Target, a glutathione S-transferase from Paracoccus: MSIIVHGYRYSVYSRVLRMVLVAKGLEAEWVETDPFGPMPGSYTKLHPFGRVPVLEHGDFIIYETAAICRYLDEGFEGPSLQPGGYTRRARMTQIISIIDNYGYQPMVRQVYAKAVFAPAKGEPIQDWQVQAGLEASHKVLTALEPLIVPQSATEISLADLHLAAMVDAFVAAPEGARMLAGFPRLSRWWDIMRDSDPVTKTRDSLLVRVSYDNLS

Starting design, a 92-residue minibinder: DDDADDDDDRERREARAIARQLARQLLANIDDSGDDSAKGKKNKKLAQQLLAALQSSDLNSSDDLNRVGEQIMQLRSDSDDLDAARRRRRRR

Co-folded model of the target and the binder:
């Protein structure tokens, strides 16, 4: 059975799923689905809230990025993306939950979207949204800093991939990059993650590439 | 997951939600400061008016939401300046 992904090329959440596919060595059929454009009425049978990504595997259909990524990690061959022990797995889930509830909106929808994606499309910067996003993002990074586990390239978890997608977008804004540099553990973590295969092989999702020469 | 609504509708809803949250935070901070000066009372009244406008269906254009967002941030800056001035007066 093939894996079918309904995703959007610029979606940060669709990118998390792609990162997991890379880390697991899995291939999937891609159905380009623009959640900001017209969608078939039948799409609500796949995702009742009309969002991306959605995964199909035979008759099994699943939405919510964290759940999809768990399914891919546990249901298929490849390196495990979950640490051993219930305490470390709980921490992994806690980080993912912080991202989904608190991190995505300020880091991606405000800082990245309004300071990077919109101007790259010729739209004006809405400074008040970027500033509010930076302030809310600072709170999120403050919460994540003590939780982030020191990384090696061989111990990448689902939380690392979830966070890397958000951070890669966030640091595309110069203000985001400067803010991340103030968090030593997250900065060391990002220095490892930004050059990992899951990140580098999926970076085409970003409309404007980050220059890492300017960050070092 | 990313929202499937019309892009302009989603951006207006996001802008409104952000502005409402900022206005509520500002009002809470003003109330916590205990500032009963004329300028403090004016700032509180303006913040209340902006929050009420954000709850009204009449405020729905992207330009109007952006203007309100900018006004809230300016009021926050003004409120921060008043708090700093009050702290300086309390010092010996």
């Amino acid at each position: 059975m093939s894996i079918i992904v309904h995703g959007y090329r610029y979606s940060v959440y669709s990118r998390v799923l792609r990162m997991v596919l890379v880390a697991k060595g899995l291939e999937a059929e891609w159905v380009e689905t623009d959640p900001f454009g017209p969608m078939p009425g039948s799409y609500t049978k796949l995702h009742p809230f009309g969002r991306v990504p959605v995964l199909e595997h035979g008759d099994f259909i699943i939405y919510e990025t964290a759940a999809i990524c768990r399914y891919l990690d546990e249901g298929f061959e490849g390196p495990s993306l979950q640490p051993g022990g219930y305490t470390r797995r709980a921490r992994m889930t806690q980080i993912i939950s912080i991202i989904d509830n608190y991190g995505y909106q300020p880091m991606v929808r405000q800082v990245y979207a309004k300071a990077v994606f919109a101007p790259a499309k010729g739209e004006p910067i809405q400074d008040w949204q970027v500033q509010a996003g930076l302030e809310a993002s600072h709170k999120v990074l403050t919460a994540l800093e003590p939780l982030i586990v020191p990384q090696s390239a061989t111990e990448i978890s689902l939380a690392d991939l979830h966070l890397a997608a958000m951070v890669d977008a966030f640091v595309a804004a110069p203000e985001g990059a400067r803010m991340l540099a103030g968090f030593p553990r997250l900065s060391r973590w990002w220095d490892i993650m930004r050059d990992s295969d899951p990140v580098t092989k999926t970076r085409d999702s970003l409309l404007v590439r980050v220059s890492y020469d300017n960050l070092s | 997951d990313d929202d499937a609504d019309d892009d302009d509708d989603r951006e207006r809803r996001e802008a409104r939600a952000i502005a409402r949250q900022l206005a509520r935070q500002l009002l809470a901070n003003i109330d916590d400061s205990g500032d009963d000066s004329a300028k403090g009372k004016k700032n509180k009244k303006l913040a209340q008016q902006l929050l009420a406008a954000l709850q009204s269906s009449d405020l729905n254009s992207s330009d109007d939401l952006n203007r309100v967002g900018e006004q809230i941030m300016q009021l926050r800056s003004d409120s921060d300046d008043l708090d700093a001035a009050r702290r300086r007066r309390r010092r010996r």

The site spans target helices carrying R109, Q110, K114, W128, Q129, Q131, A132 and E135, and loops carrying D34, F36, G37, P38, E123 and Q126. The binder faces it with helices 1 and 3. All structures and binding outcomes here are computed predictions, not measurements. Each design is made from the best one so far, called the working design, and compared with it.

## G69Y

Binder G69, in helix 3, only grazes target W128. With tyrosine here, the design ranks far lower and the starting sequence stays. The variant has no reliable pose from which to read contacts, but a plausible explanation is that a large ring does not fit where the helix passes W128.

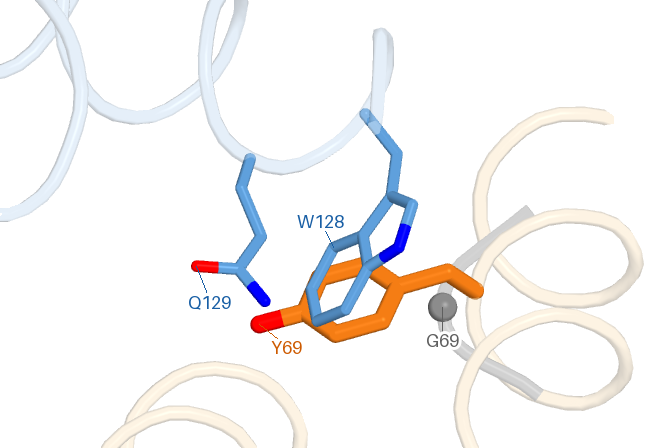
G69Y overlaid on the earlier pose, with the old residue in gray, the new side chain in orange, and target W128 and Q129 in blue. Only one of the repeated predictions is pictured each time, with dashes for its possible hydrogen bonds; the discussion ignores those that don't recur across predictions.

## R10F

In binder helix 1, R10 lies against target R109, putting like charges close together. Phenylalanine is predicted to be beneficial, and R10F enters the working design. F10 rests against target F36 and R109, and the pose shifts: binder E14 gains packing with target R109 and a salt bridge to K114, while binder I18 meets target Q129. The ring probably helps by replacing charge repulsion with nonpolar contact.

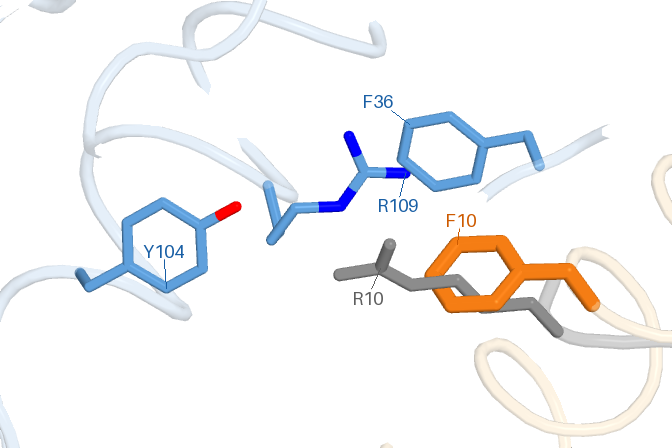
R10F with target F36, Y104 and R109.

## S77Q

Binder S77, in helix 3, has no lasting contact with the target. Glutamine is predicted to be neutral and is not kept. The longer side chain finds no partner either, which likely explains the result.

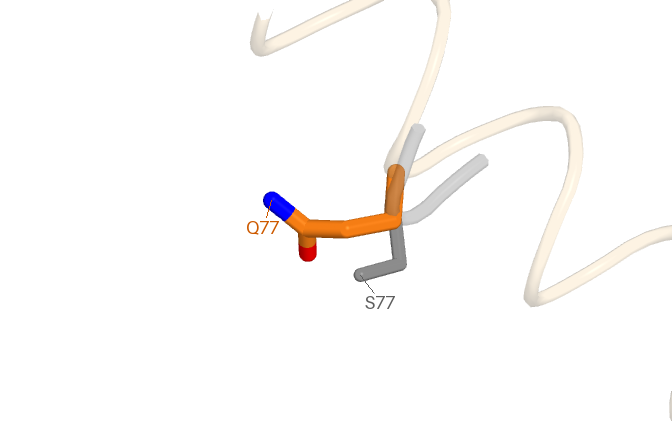
S77Q, with no target residue near enough to draw.

## L22D

L22, in binder helix 1, sits against target W128 and A132. With aspartate in its place, the design is predicted to bind far worse, so leucine stays. The variant cannot be placed on the target with confidence. Aspartate likely gives up hydrophobic packing and brings a charge that is costly to bury against an indole ring and a methyl group.

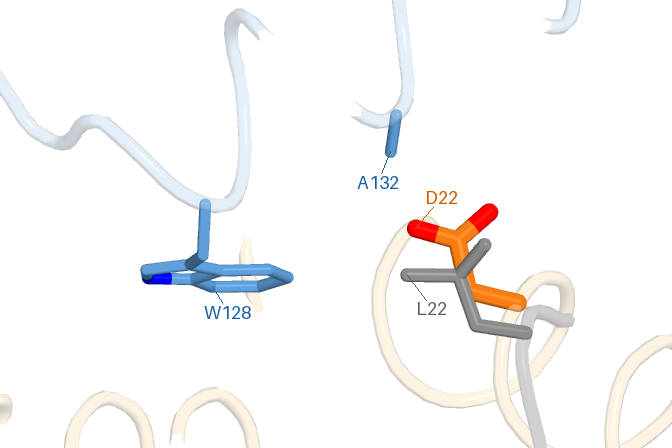
L22D overlaid on the earlier pose, beside target W128 and A132.

## N66F and E70W

Both substitutions are in binder helix 3. N66 touches and hydrogen-bonds to target Q126 and W128, and E70 leans on W128. The pair ranks far lower and is dropped. No dependable pose emerges. Losing the asparagine's hydrogen bonds or crowding W128 with large rings could be responsible, but the effects of the two substitutions cannot be separated.

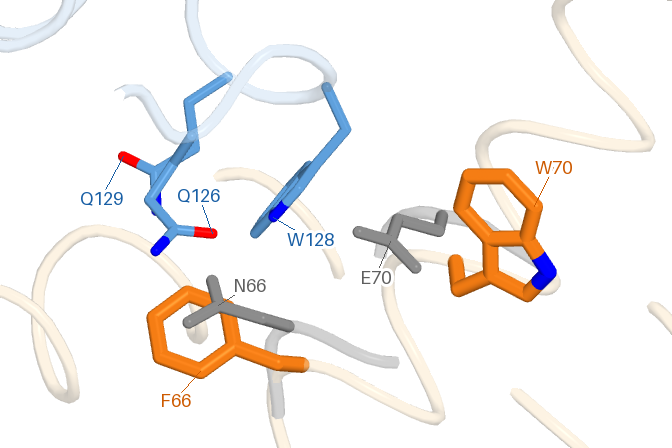
N66F and E70W overlaid on the earlier pose, with target Q126, W128 and Q129.

## A19F

The methyl group of binder A19, in helix 1, meets target W128. Phenylalanine is expected to hurt badly, and alanine is retained. The modelled complex is too uncertain to show new contacts, though a space that suits a methyl group may simply be too tight for a phenyl ring.

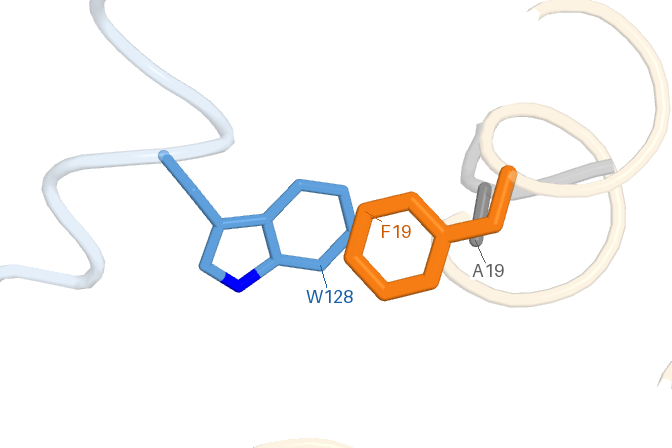
A19F overlaid on the earlier pose, next to target W128.

## D7I and G69K

In the working design, D7 in helix 1 has no stable target contact, and G69 in helix 3 just brushes target W128. Together the substitutions are predicted to be strongly deleterious, and neither is kept. There is no trustworthy pose. The earlier G69Y result makes bulk at position 69 the likelier cause, although D7I may contribute.

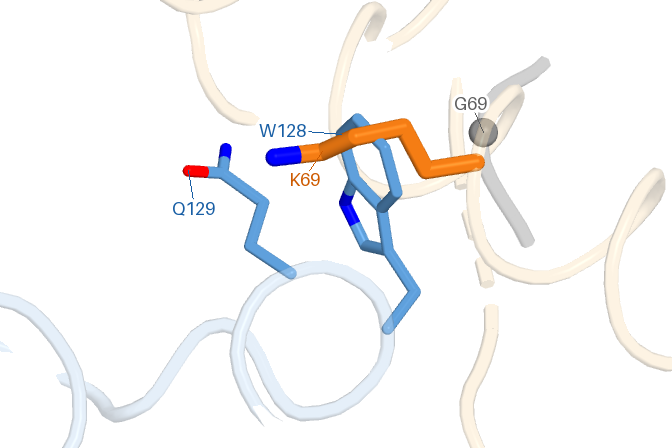
G69K overlaid on the earlier pose, with target W128 and Q129.

## A4I

Binder A4, near the start of helix 1, makes no consistent contact with the target in the working design. Isoleucine leaves predicted affinity about the same and is not adopted. The pose shifts, but I4 also lacks a steady partner, so its extra hydrophobic surface seems to go unused.

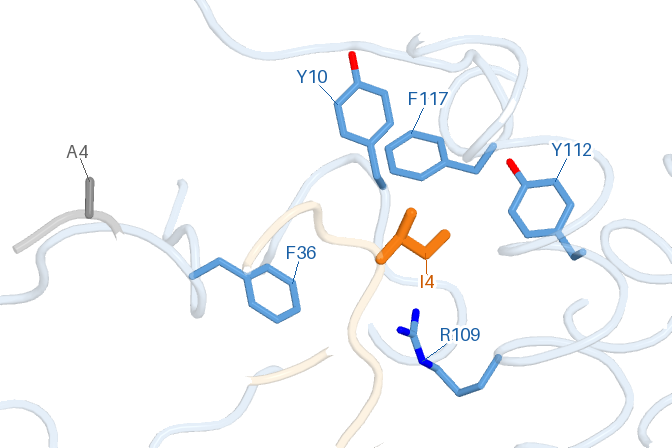
A4I with the old binder overlaid on the new pose, showing target Y10, F36, R109, Y112 and F117.

## E70R and S77R

In binder helix 3, E70 rests on target W128, while S77 has no regular partner. The design with both arginines ranks higher and becomes the working design. R70 still lies against W128 and R77 makes no steady contact, so the contacts do not explain the gain. A cation–π interaction between R70 and the indole is possible, as is an effect of overall charge, but neither substitution can be credited alone.

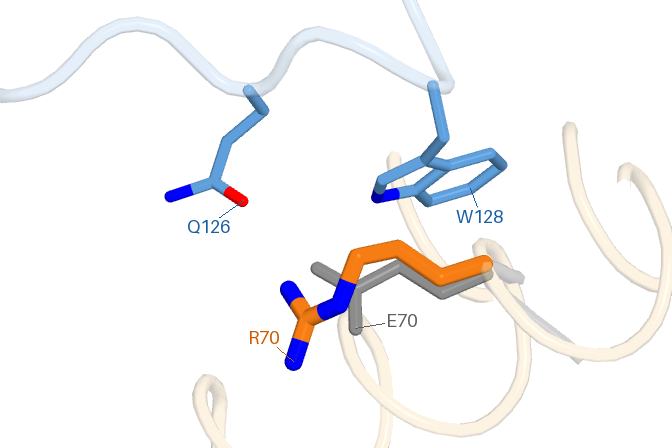
E70R with target Q126 and W128.

## D7H and A15T

Binder D7 now lightly touches target F36, and binder A15, further along helix 1, contacts target W128. This pair is predicted to bind better, and both substitutions are carried forward.

H7 hydrogen-bonds to target D34, lies against F36 and forms a backbone-to-backbone hydrogen bond with it. T15 keeps the W128 contact and adds a hydrogen bond to target Q129. Binder D3 settles against target P38, and binder D6 against G37 and P38, while binder N66 loses its hydrogen bond to target Q126. Closer attachment to the F36 loop and the added bond from threonine may both help; their shares are unknown.

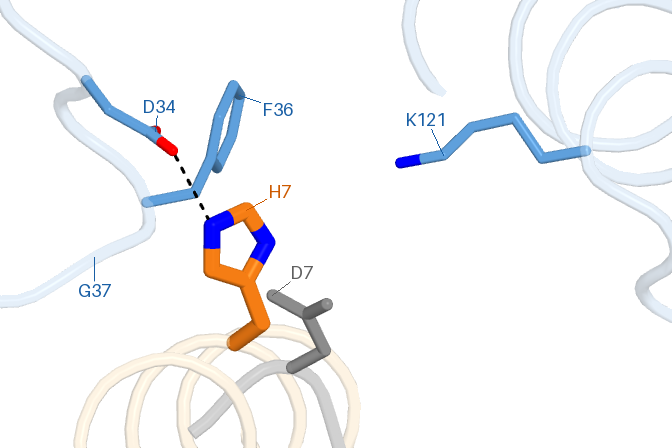
D7H with target D34, F36, G37 and K121.

## R24Q and D58K

Binder R24 is in helix 1 and D58 is in a loop, and neither engages the target. The design ranks about level with the working design, which is retained. Q24 and K58 also make no lasting contacts, suggesting that these charge changes matter little to the interface.

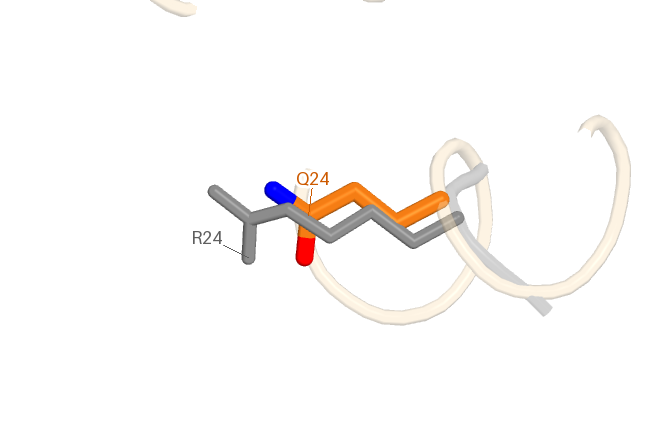
R24Q, with no target residue within drawing range.

## A17Q and N29D

A17 and N29 both lie in binder helix 1 without a steady target partner. The substitutions are predicted to be neutral and are left out. The new residues find no partners either, so even a helix that binds appears to have positions free to vary.

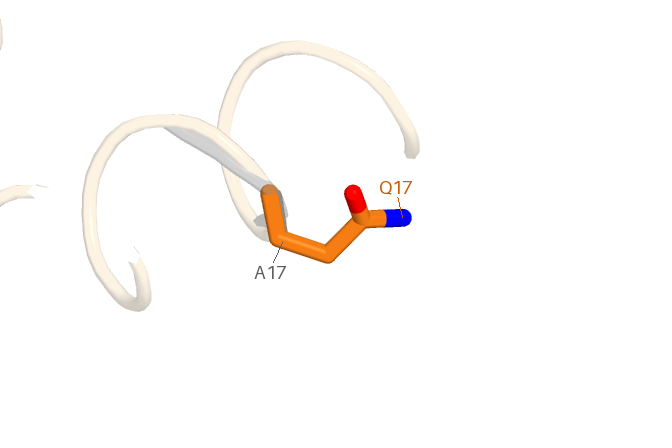
A17Q, with no target residue close enough to show.

## E14R and R76Q

Binder E14, in helix 1, lies along target R109 and forms salt bridges with R109 and K114. Binder R76, in helix 3, pairs with target E135. Predicted affinity is far lower with the two substitutions, and both are discarded.

R14 still touches R109 but puts a positive charge beside it and K114, and Q76 loses hold of E135. Binder E11 picks up a salt bridge to K114, while binder D6 leaves target G37 and P38 and binder H7 loses its bond to target D34. Broken charge pairing is the likely cause, though it cannot be assigned to one position.

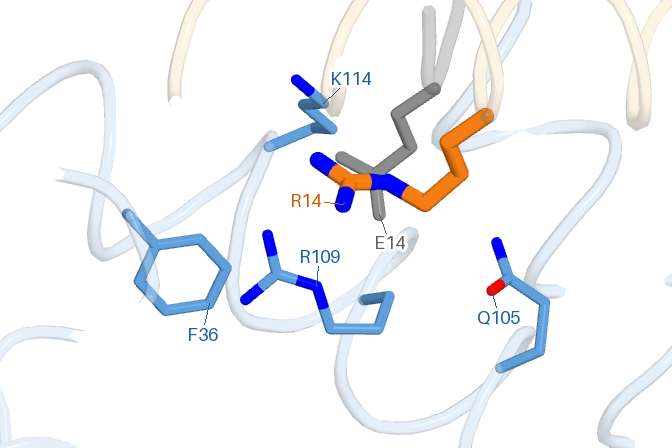
E14R with target F36, Q105, R109 and K114.

## E14M and R76L

Here hydrophobic residues replace the same binder pair, E14 with its salt bridges to target R109 and K114, and R76 with its bridge to target E135. The change is predicted to be strongly deleterious, so E14 and R76 stay.

M14 only skims target Q105, R109, K114 and Q129, and L76 has no stable contact. Binder E11 bridges to R109 and K114, and binder R70 hydrogen-bonds to target Q126, but the same loop contacts of D6 and H7 are lost. Since methionine is uncharged, repulsion at position 14 cannot explain both designs. The loss of the original salt bridges fits both.

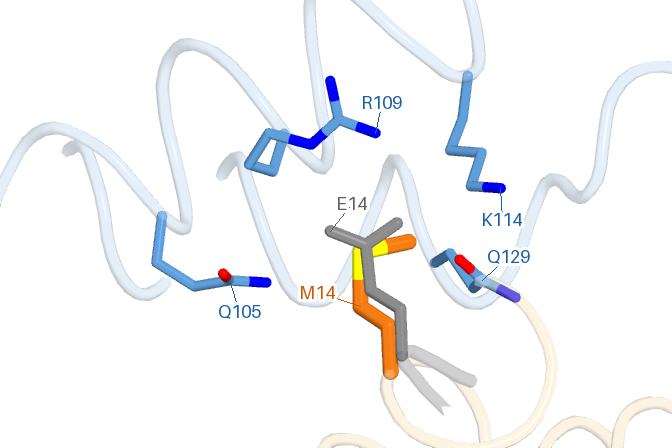
E14M with target Q105, R109, K114 and Q129.

## D6P

Binder D6, early in helix 1, sits against target G37 and P38. Proline is expected to neither help nor hurt, and aspartate remains. P6 touches the same residues, although binder D3 loses contact with target P38. The packing at position 6 apparently does not need a carboxylate.

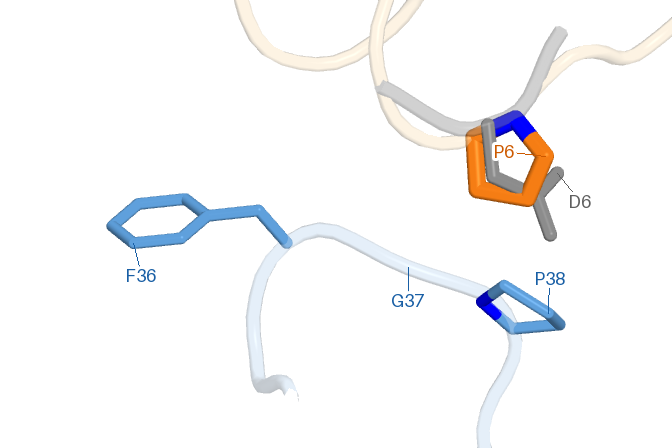
D6P with target F36, G37 and P38.

## A19M

Methionine, which is long and flexible, replaces binder A19 where helix 1 meets target W128. The design is predicted to bind far worse and is set aside. M19 still contacts W128, but binder I18 no longer does, and binder N66 loses its hydrogen bond to target Q129. Taken with A19F, this suggests that a large side chain here, rigid or flexible, disturbs the fit of its neighbours around the tryptophan.

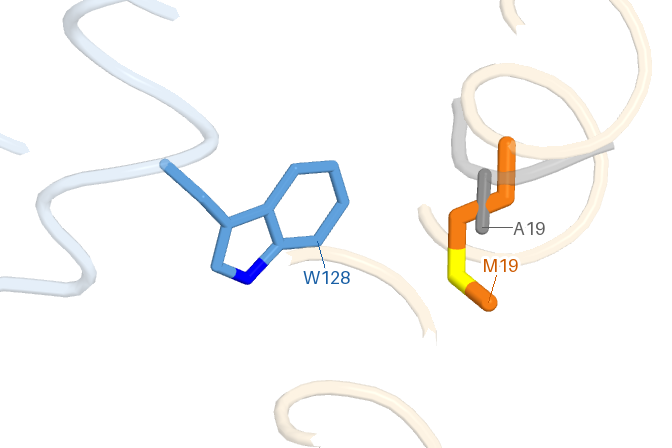
A19M with target W128.

## K42R

K42 is in binder helix 2 and has no persistent contact with the target. With arginine the design ranks about the same, so lysine stays. R42 keeps the charge and likewise makes no contact, which probably leaves the interface unaffected.

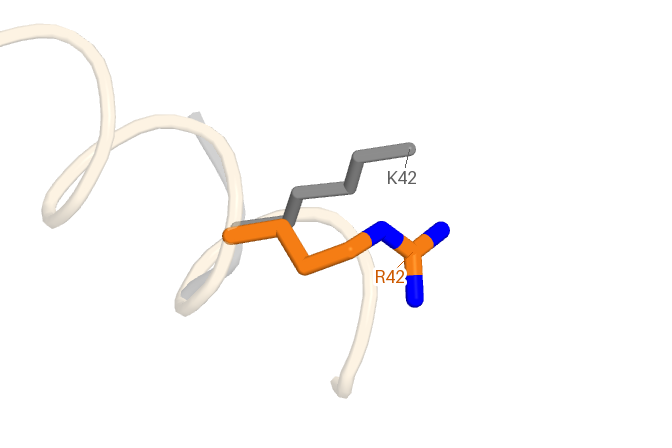
K42R, with no target residue near enough to appear.

## E11K and R70K

Binder E11, in helix 1, sits near the like-charged target E123, and binder R70, in helix 3, lies against target W128. The pair is predicted to be neutral, and the working design stands. K11 forms a salt bridge with E123, and K70 maintains the W128 contact. An exposed salt bridge may be worth little, or a gain at one position may offset a loss at the other.

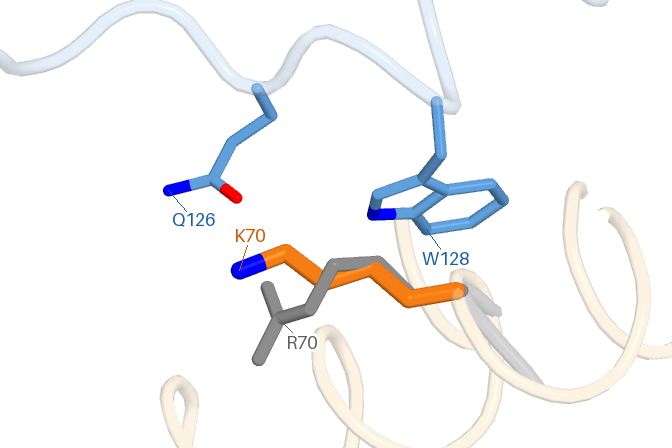
R70K with target Q126 and W128.

## The resulting design

The best design overall carries D7H, R10F, A15T, E70R and S77R. It ranks far higher than the starting design, and its interface is predicted with confidence.

Its sequence: DDDADDHDDFERRETRAIARQLARQLLANIDDSGDDSAKGKKNKKLAQQLLAALQSSDLNSSDDLNRVGRQIMQLRRDSDDLDAARRRRRRR

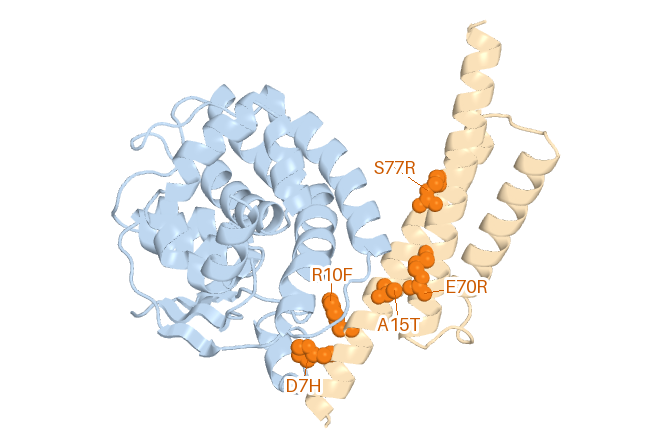
The whole final complex, with the target in pale blue, the binder in pale orange, and side chains that differ from the start as orange spheres.

## What the predictions favor

The predictions favor a close fit around target W128, made by binder T15, I18, A19 and L22 in helix 1 and N66, R70 and M73 in helix 3. Position 22 does far better with leucine than with aspartate, and positions 19 and 69 do far better small than bulky. N66 supplies hydrogen bonds, and a long, positively charged side chain appears to suit position 70, although that position only changes alongside others. Placing aromatic rings at both 66 and 70 is disfavored. The roles of I18 and M73 are inferred from contacts alone.

At the target's F36 loop, the predictions prefer phenylalanine to arginine at binder position 10. Histidine at 7, bonding to target D34, is favored together with threonine at 15, bonding to target Q129.

They also favor matched charges, with an acidic residue at binder position 14 facing target R109 and K114, and a basic one at 76 facing target E135. Giving up both pairings is expected to hurt greatly. Substitutions confined to positions without steady contacts, such as 4, 17, 24, 29, 42, 58 and 77, leave predicted affinity about where it is.